Researcher: How does a small protein cover a surface where oily side chains lie beside charged groups and exposed backbone? Our target is a D-alanine--D-alanine ligase family protein from Streptomyces.

Its sequence: MEEAIHGREIDIAVLEHPDGRLETGPPLEIAVHDERPFFDYEAKYVDAETSYTIPAQLDDDVAKQLQRMAVDAFEALNCSGLIRVDFFLRDGVRPVVNEVNTFPGFTAASQFPRIWAAAGLSYERLLDTLITTAITRTGSPAAGLAAR

The starting minibinder: MEWEEEEERERARRVFAFARRVILMIEEGGPDDDDPDYDYYYDEYDLESRREGLDKVMDIFDDIIARYFSPRLARRLRRLIARLLFDFFRRRR

Structure prediction before any mutation:
Amino acid sequence: MEEAIHGREIDIAVLEHPDGRLETGPPLEIAVHDERPFFDYEAKYVDAETSYTIPAQLDDDVAKQLQRMAVDAFEALNCSGLIRVDFFLRDGVRPVVNEVNTFPGFTAASQFPRIWAAAGLSYERLLDTLITTAITRTGSPAAGLAAR
Amino acid sequence: MEWEEEEERERARRVFAFARRVILMIEEGGPDDDDPDYDYYYDEYDLESRREGLDKVMDIFDDIIARYFSPRLARRLRRLIARLLFDFFRRRR
């Protein structure tokens, strides 16, 4: 019943590229089929209790708004590398930020890597991008150039 | 040439710091985001998935480090990251 009170739950991944460009992944929707938490049990119970839809079925305007809001959060909080922003959609169209997660789960079964896998970016290439960003993000000894 | 070596060392420090972040995300992320009230299955069912993730992390760091760093610094980074993983497993269990 909490989903009905808060609206649909939509999560947006943000990835920072080595050149500083921020990319958002396809929206992920979480639907819980009963009131019990599901990943208290390994994959069997997750499949029975929760479904993820990637991409979430959203009007383009709503999806773009969520993605813009996630990028804005990344910048406003001066994040680096990655975040996941969790939203509720009230009345199907009104986004409310639930949480900004700077340490999302990062196993192959976790939301963040699964979002990128759905977009065609494998776990290995996701890690490659993130590590390369860490290598190049502030590579100049001329510290007077503030890195984004 | 000297400043390039100093820059390479600074890059190595950032890579190490990011390795630590990834390890923490694998070990401590995930279940705390969706429902923190239920913790009775996480240790048994998540441990194998976390170990698989950590094994992949080491493989990918090895490949990337070999591409971006001199062989000497690459070996040093591998040892530091491997030690970080070893210390992490020892303390968490």

Modeller: Every gain, loss or tie here, like every structure, is computed rather than measured. Each round is compared with the baseline, the best design so far.

Researcher: Briefly, what do the binder mutations arginine 11 to glutamate and phenylalanine 18 to methionine do to binding?

Modeller: They improve predicted binding, and both enter the baseline. In helix 1, Glu11 keeps arginine's contact with target Ile135. Met18 retains target Leu130, Ile131 and Ala134 but gives up Leu82. The pose shifts, bringing binder Val15 against target Ile131 and binder Val22 against target Phe106. Flexible methionine may help the helix settle, though neither mutation is tested alone.

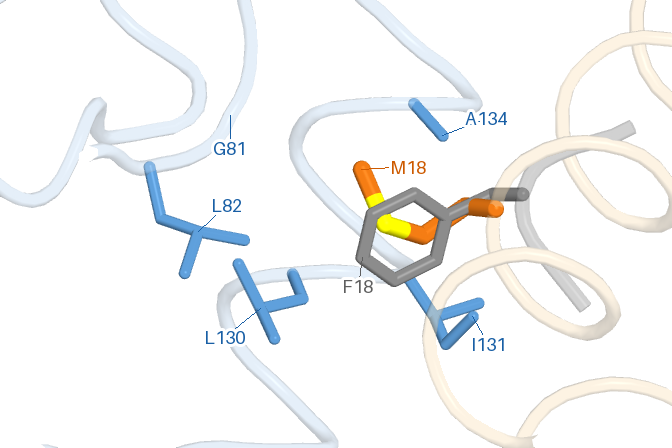
Phenylalanine 18 to methionine near target Leu82, Leu130, Ile131 and Ala134, with the old side chain gray, the new orange and the target blue. Throughout, dashed lines are the polar contacts of just the one model drawn; the text follows the consensus of the predictions, so the two can differ.

Researcher: How would binding shift with arginine 14 to leucine and phenylalanine 61 to glutamate?

Modeller: It would likely weaken sharply, so the baseline stays. No reliable pose emerges. Leucine cannot replace Arg14's side-chain hydrogen bonds to the backbone of target Ala134 and Ile135, and glutamate puts charge where helix 2's Phe61 meets target Ile131. Either could be responsible.

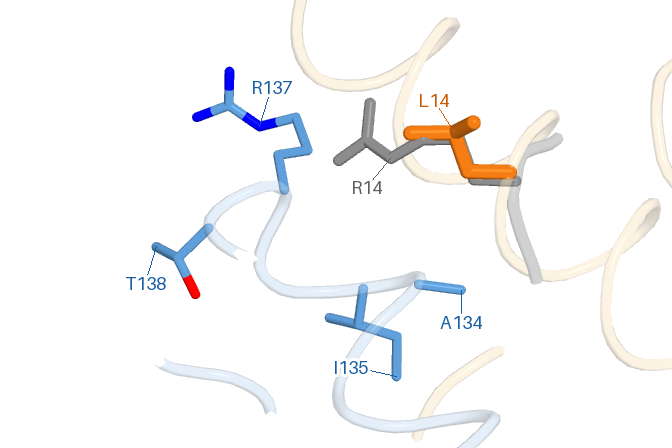
Arginine 14 to leucine, with target Ala134, Ile135, Arg137 and Thr138.

Researcher: Might tyrosine 41 to proline with tyrosine 42 to glutamate bind more poorly?

Modeller: No, predicted binding is similar, and neither is kept. These helix 2 positions lose their contacts with target Tyr45, Val46 and Asp47. New loop contacts with target Gly105 and Thr107 may compensate.

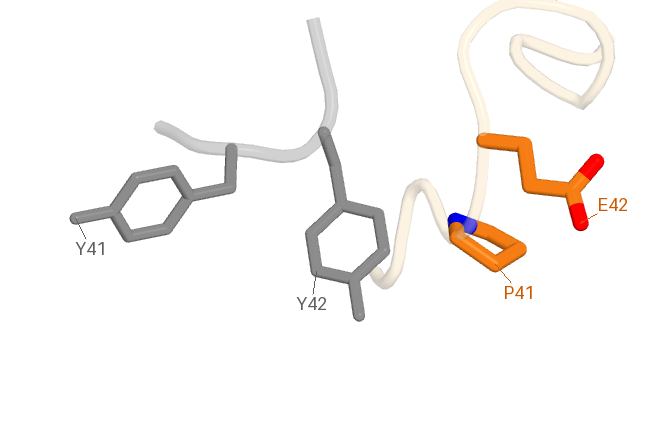
Tyrosine 41 to proline and tyrosine 42 to glutamate, with the old binder overlaid on the new pose.

Researcher: Is binding lost with aspartate 34 to methionine and isoleucine 60 to valine?

Modeller: No, a gain is predicted, and both carry forward. Loop residue 34 exchanges a glancing contact with target Arg84 for a backbone hydrogen bond to target Tyr52. In helix 2, the smaller Val60 keeps target Glu124 and Leu127 and adds Asp128. Binder Ile65 reaches target Ile131, but binder Met18 and Leu127's partner on the binder, Val22, lose some packing, and binder Arg67 loses its salt bridge. These mixed changes leave the gain unexplained.

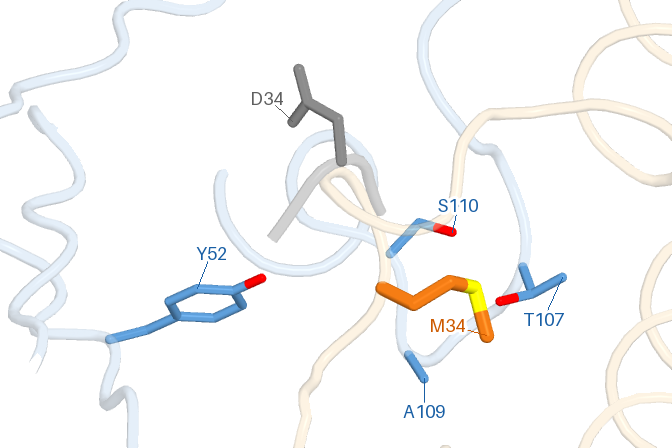
Aspartate 34 to methionine, overlaid on the new pose, with target Tyr52, Thr107, Ala109 and Ser110.

Researcher: In short, what about aspartate 35 to leucine and glycine 53 to alanine?

Modeller: No effect on binding is predicted, so the baseline holds. Loop residue 35 loses target Tyr52, Ala109 and a salt bridge to Arg114, while Ala53's added methyl rests against target Tyr123. These effects may offset each other.

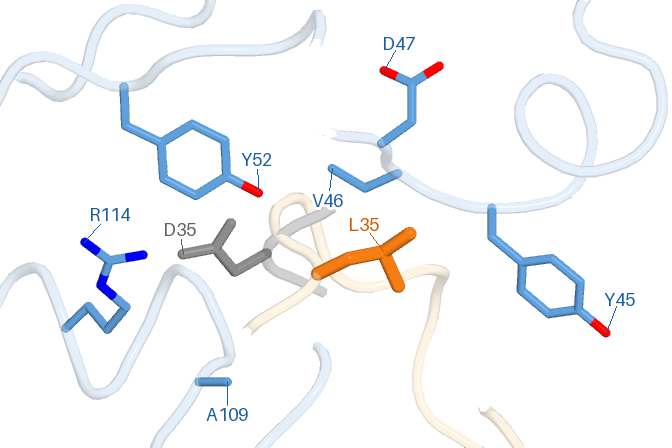
Aspartate 35 to leucine, with target Tyr52, Ala109 and Arg114.

Researcher: How would binding respond to valine 15 to alanine and valine 22 to leucine?

Modeller: It would probably strengthen, and both join the baseline. In helix 1, Ala15 keeps target Ile135 but releases Ile131. The longer Leu22 reaches target Leu127 and Ile131 as well as Phe106. Binder Met18 regains target Ile131 and binder Arg67 again pairs with target Asp128, though binder Arg21 and Phe61 lose some packing. Redistributing bulk along the helix plausibly suits this hydrophobic patch.

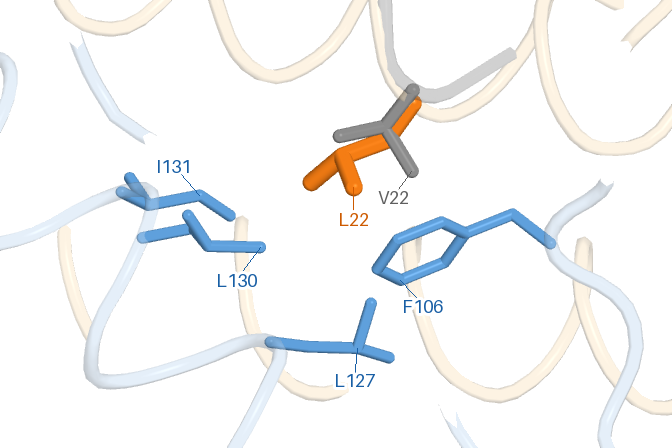
Valine 22 to leucine, with target Phe106, Leu127, Leu130 and Ile131.

Researcher: Might glycine 29 to asparagine with valine 60 to lysine bind more poorly?

Modeller: Yes, far poorer binding is expected, and both are discarded. The variant cannot be placed with confidence. Lysine could pair with target Glu124 or Asp128, but it replaces a compact group lying against hydrophobic Leu127. Alternatively, the binder's loop may need glycine's flexibility where it skims target residues 103 to 105.

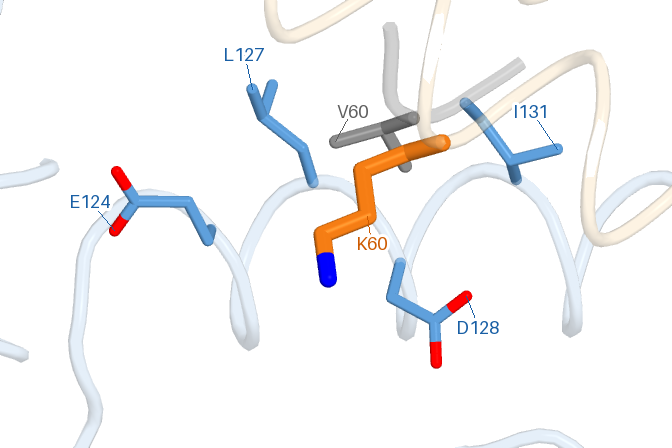
Valine 60 to lysine, with target Glu124, Leu127, Asp128 and Ile131.

Researcher: Is binding lost with proline 36 to glycine and lysine 56 to threonine?

Modeller: No, it is predicted to be preserved, and the baseline stands. Loop residue 36 has no stable target contact either way. The pose shifts, and Thr56 in helix 2 adds target Glu124 and Leu127 to lysine's contact with Tyr123, without evident benefit.

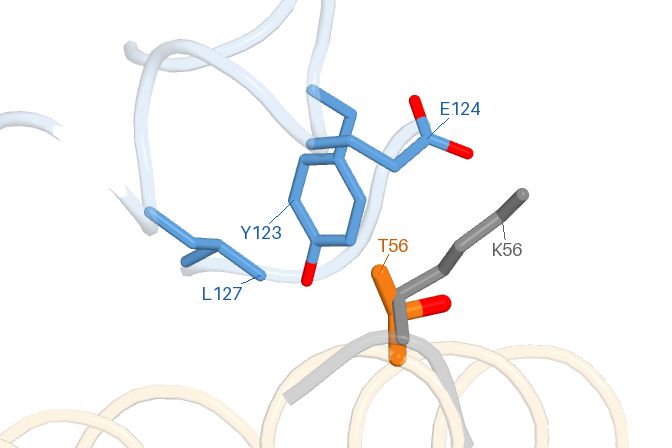
Lysine 56 to threonine, with target Tyr123, Glu124 and Leu127.

Researcher: Briefly, lysine 56 to threonine with arginine 72 to alanine?

Modeller: Computed binding is about the same, so neither is adopted. Thr56 makes the same additional contacts, while position 72 in helix 3 never steadily engages the target. Touching more residues need not improve a design.

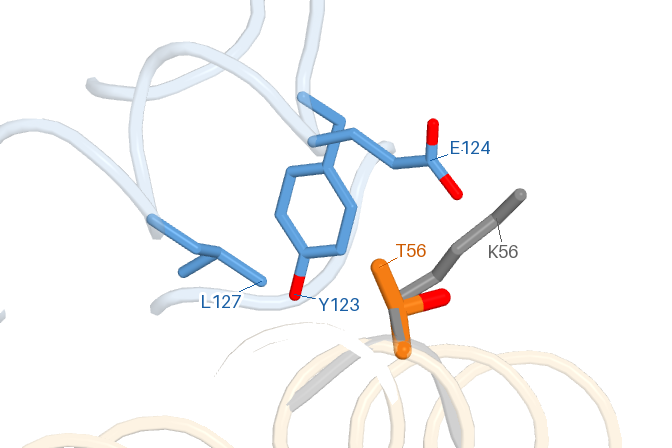
Lysine 56 to threonine beside target Tyr123, Glu124 and Leu127.

Researcher: How would binding shift with leucine 24 to aspartate and aspartate 35 to isoleucine?

Modeller: It would probably not shift, leaving the baseline intact. Position 24 in helix 1 still meets target Phe103 despite its new charge. Ile35 trades a faint contact with target Thr50 for packing against Tyr52 and Arg114, while binder Arg14 loses its hydrogen bond to target Arg137's backbone.

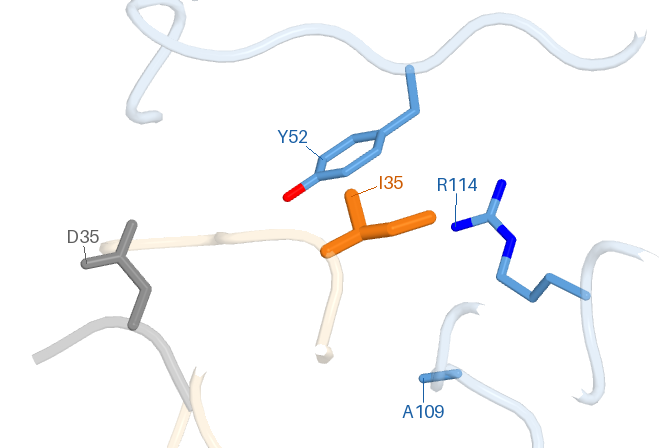
Aspartate 35 to isoleucine, overlaid on the new pose, with target Tyr52, Ala109 and Arg114.

Researcher: Might arginine 50 to leucine with isoleucine 64 to threonine bind less well?

Modeller: Yes, much weaker binding is expected, and neither is kept. There is no dependable pose. In the baseline's helix 2, Arg50 only grazes target Thr107, whereas Ile64 lies against target Asp128 and Ile131. A polar hydroxyl there may be costly, but Leu50 could also contribute.

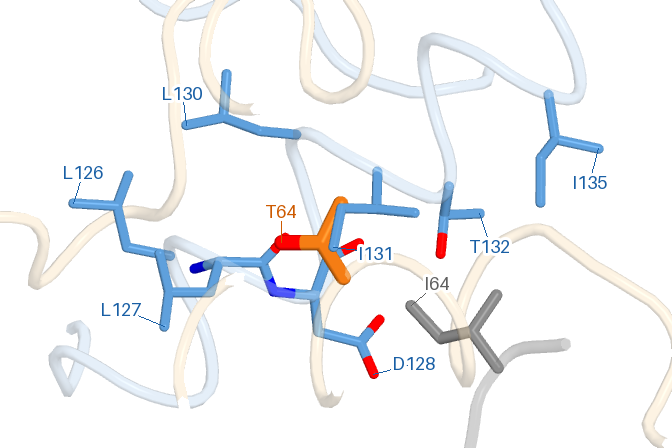
Isoleucine 64 to threonine, overlaid on the earlier pose, with target Leu127, Asp128, Ile131 and Thr132.

Researcher: Is binding lost with glycine 29 to phenylalanine and aspartate 35 to glutamate?

Modeller: Yes, predicted binding declines steeply, so the baseline remains. The pose moves, and both loop positions lose their light target contacts. Position 35 tolerates other replacements, while both variants lacking Gly29 fare badly. That implicates the glycine without isolating it.

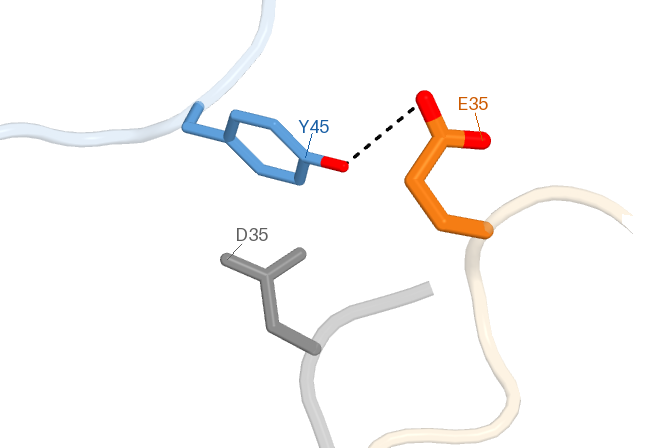
Aspartate 35 to glutamate, overlaid on the new pose, with target Tyr45.

Researcher: In brief, aspartate 35 to isoleucine with arginine 72 to alanine?

Modeller: No change in binding is predicted, and neither carries forward. Where aspartate brushes target Thr50, Ile35 contacts target Tyr52, Gln111 and Arg114 and forms a backbone hydrogen bond with Ala109. Binder position 72 remains unengaged. The contacts do not explain the tie.

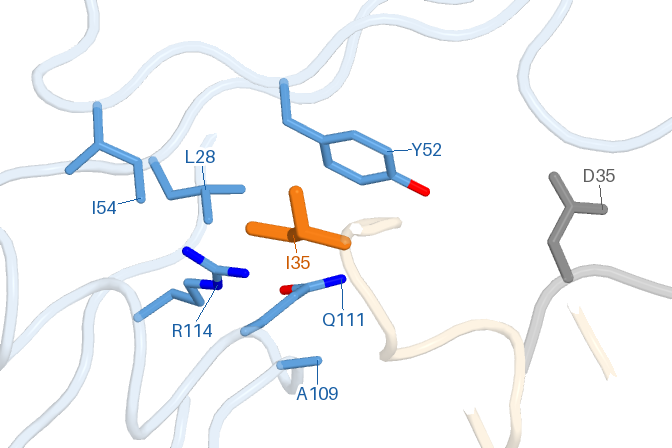
Aspartate 35 to isoleucine, overlaid on the new pose, with target Tyr52, Ala109, Gln111 and Arg114.

Researcher: How would binding change with aspartate 35 to isoleucine and serine 49 to leucine?

Modeller: It would probably stay level, and the baseline is retained. Leu49 in helix 2 meets target Thr107, as serine does. Ile35 now finds no lasting partner, suggesting that its contacts depend on a variable loop conformation.

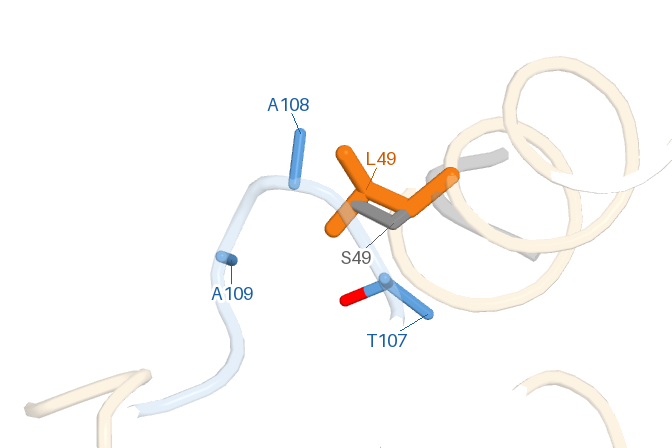
Serine 49 to leucine, with target Thr107, Ala108 and Ala109.

Researcher: Might glutamate 11 to aspartate with isoleucine 64 to valine bind more poorly?

Modeller: No, similar binding is expected, so neither is adopted. Asp11 keeps target Ile135, and Val64 keeps target Asp128 and Ile131. Valine resembles threonine in size, so any harm from Thr64 more likely reflects polarity than lost bulk.

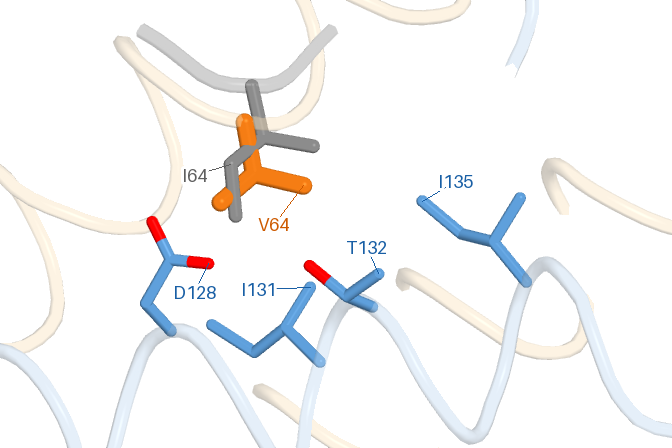
Isoleucine 64 to valine, with target Asp128, Ile131, Thr132 and Ile135.

Researcher: Is binding lost with tyrosine 45 to glutamate and aspartate 63 to arginine?

Modeller: No, modelled binding is preserved, and the baseline is unchanged. In helix 2, position 45 has no consistent target contact either way. Arg63 replaces a negative charge near target Asp128 and forms a salt bridge to target Glu124, which binder Val60 stops touching. Water may blunt the benefit of pairing charges.

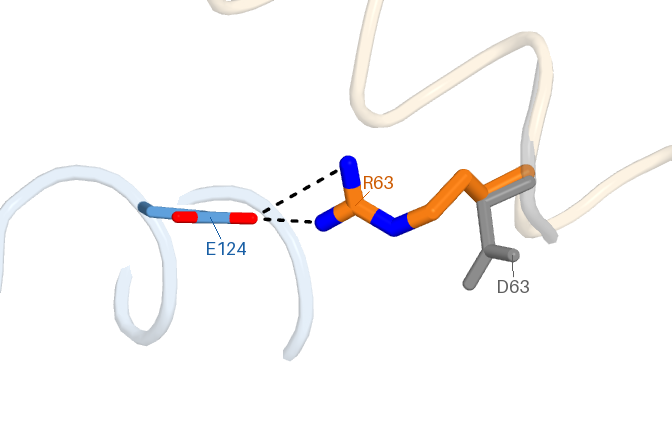
Aspartate 63 to arginine, with target Glu124.

Researcher: Briefly, glycine 30 to serine and aspartate 46 to glutamate?

Modeller: They have essentially no predicted effect, and neither is kept. Loop residue 30 goes from skimming target residues 103 to 105 to a backbone hydrogen bond with Phe103. Position 46 in helix 2 lacks a steady partner before and after.

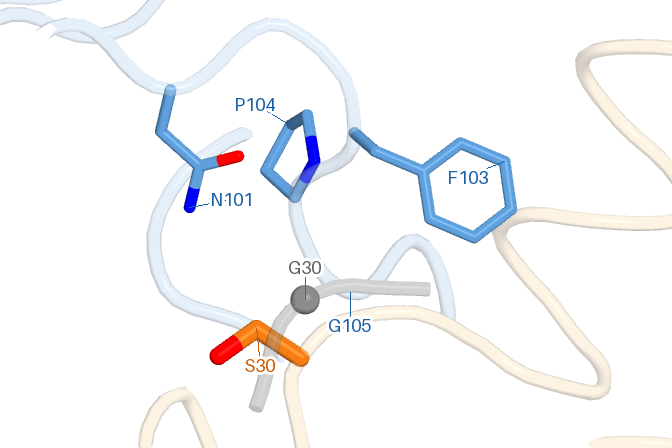
Glycine 30 to serine, with target Asn101, Phe103, Pro104 and Gly105.

Researcher: Which design is best overall?

Modeller: The baseline from round six, carrying Glu11, Ala15, Met18, Leu22, Met34 and Val60. It is predicted to bind far better than the start, with a confidently modelled interface.

Its sequence: MEWEEEEEREEARRAFAMARRLILMIEEGGPDDMDPDYDYYYDEYDLESRREGLDKVMDVFDDIIARYFSPRLARRLRRLIARLLFDFFRRRR

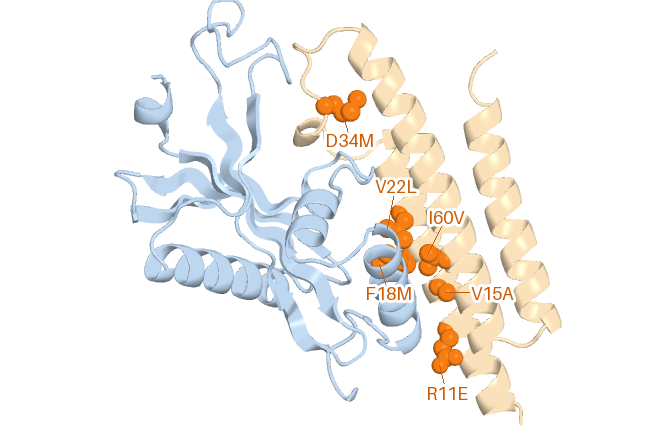
The final complex, with the target pale blue, the binder pale orange and side chains differing from the start as orange spheres.

Researcher: What does this target want from a binder?

Modeller: The predictions favor two helices presenting nonpolar side chains to target Phe106, Leu127, Leu130, Ile131 and Ile135. Helix 1 combines small Ala15, flexible Met18 and longer Leu22, supported by Met25 and Ile26. Helix 2 supplies Val57, Val60, Phe61 and isoleucine or valine at 64. Around them, binder Arg14 and Arg21 hydrogen-bond to the target's backbone, binder Arg67 pairs with target Asp128, and binder Asp32 and Asp33 pair with target Arg84.

The predictions disfavor variants with charge at binder position 60 or 61, a polar residue at 64, or replacements for Arg14, Gly29 or Arg50, although each warning rests on paired mutations. Extra contacts at binder positions 30, 35, 56 and 63 bring no evident predicted gain.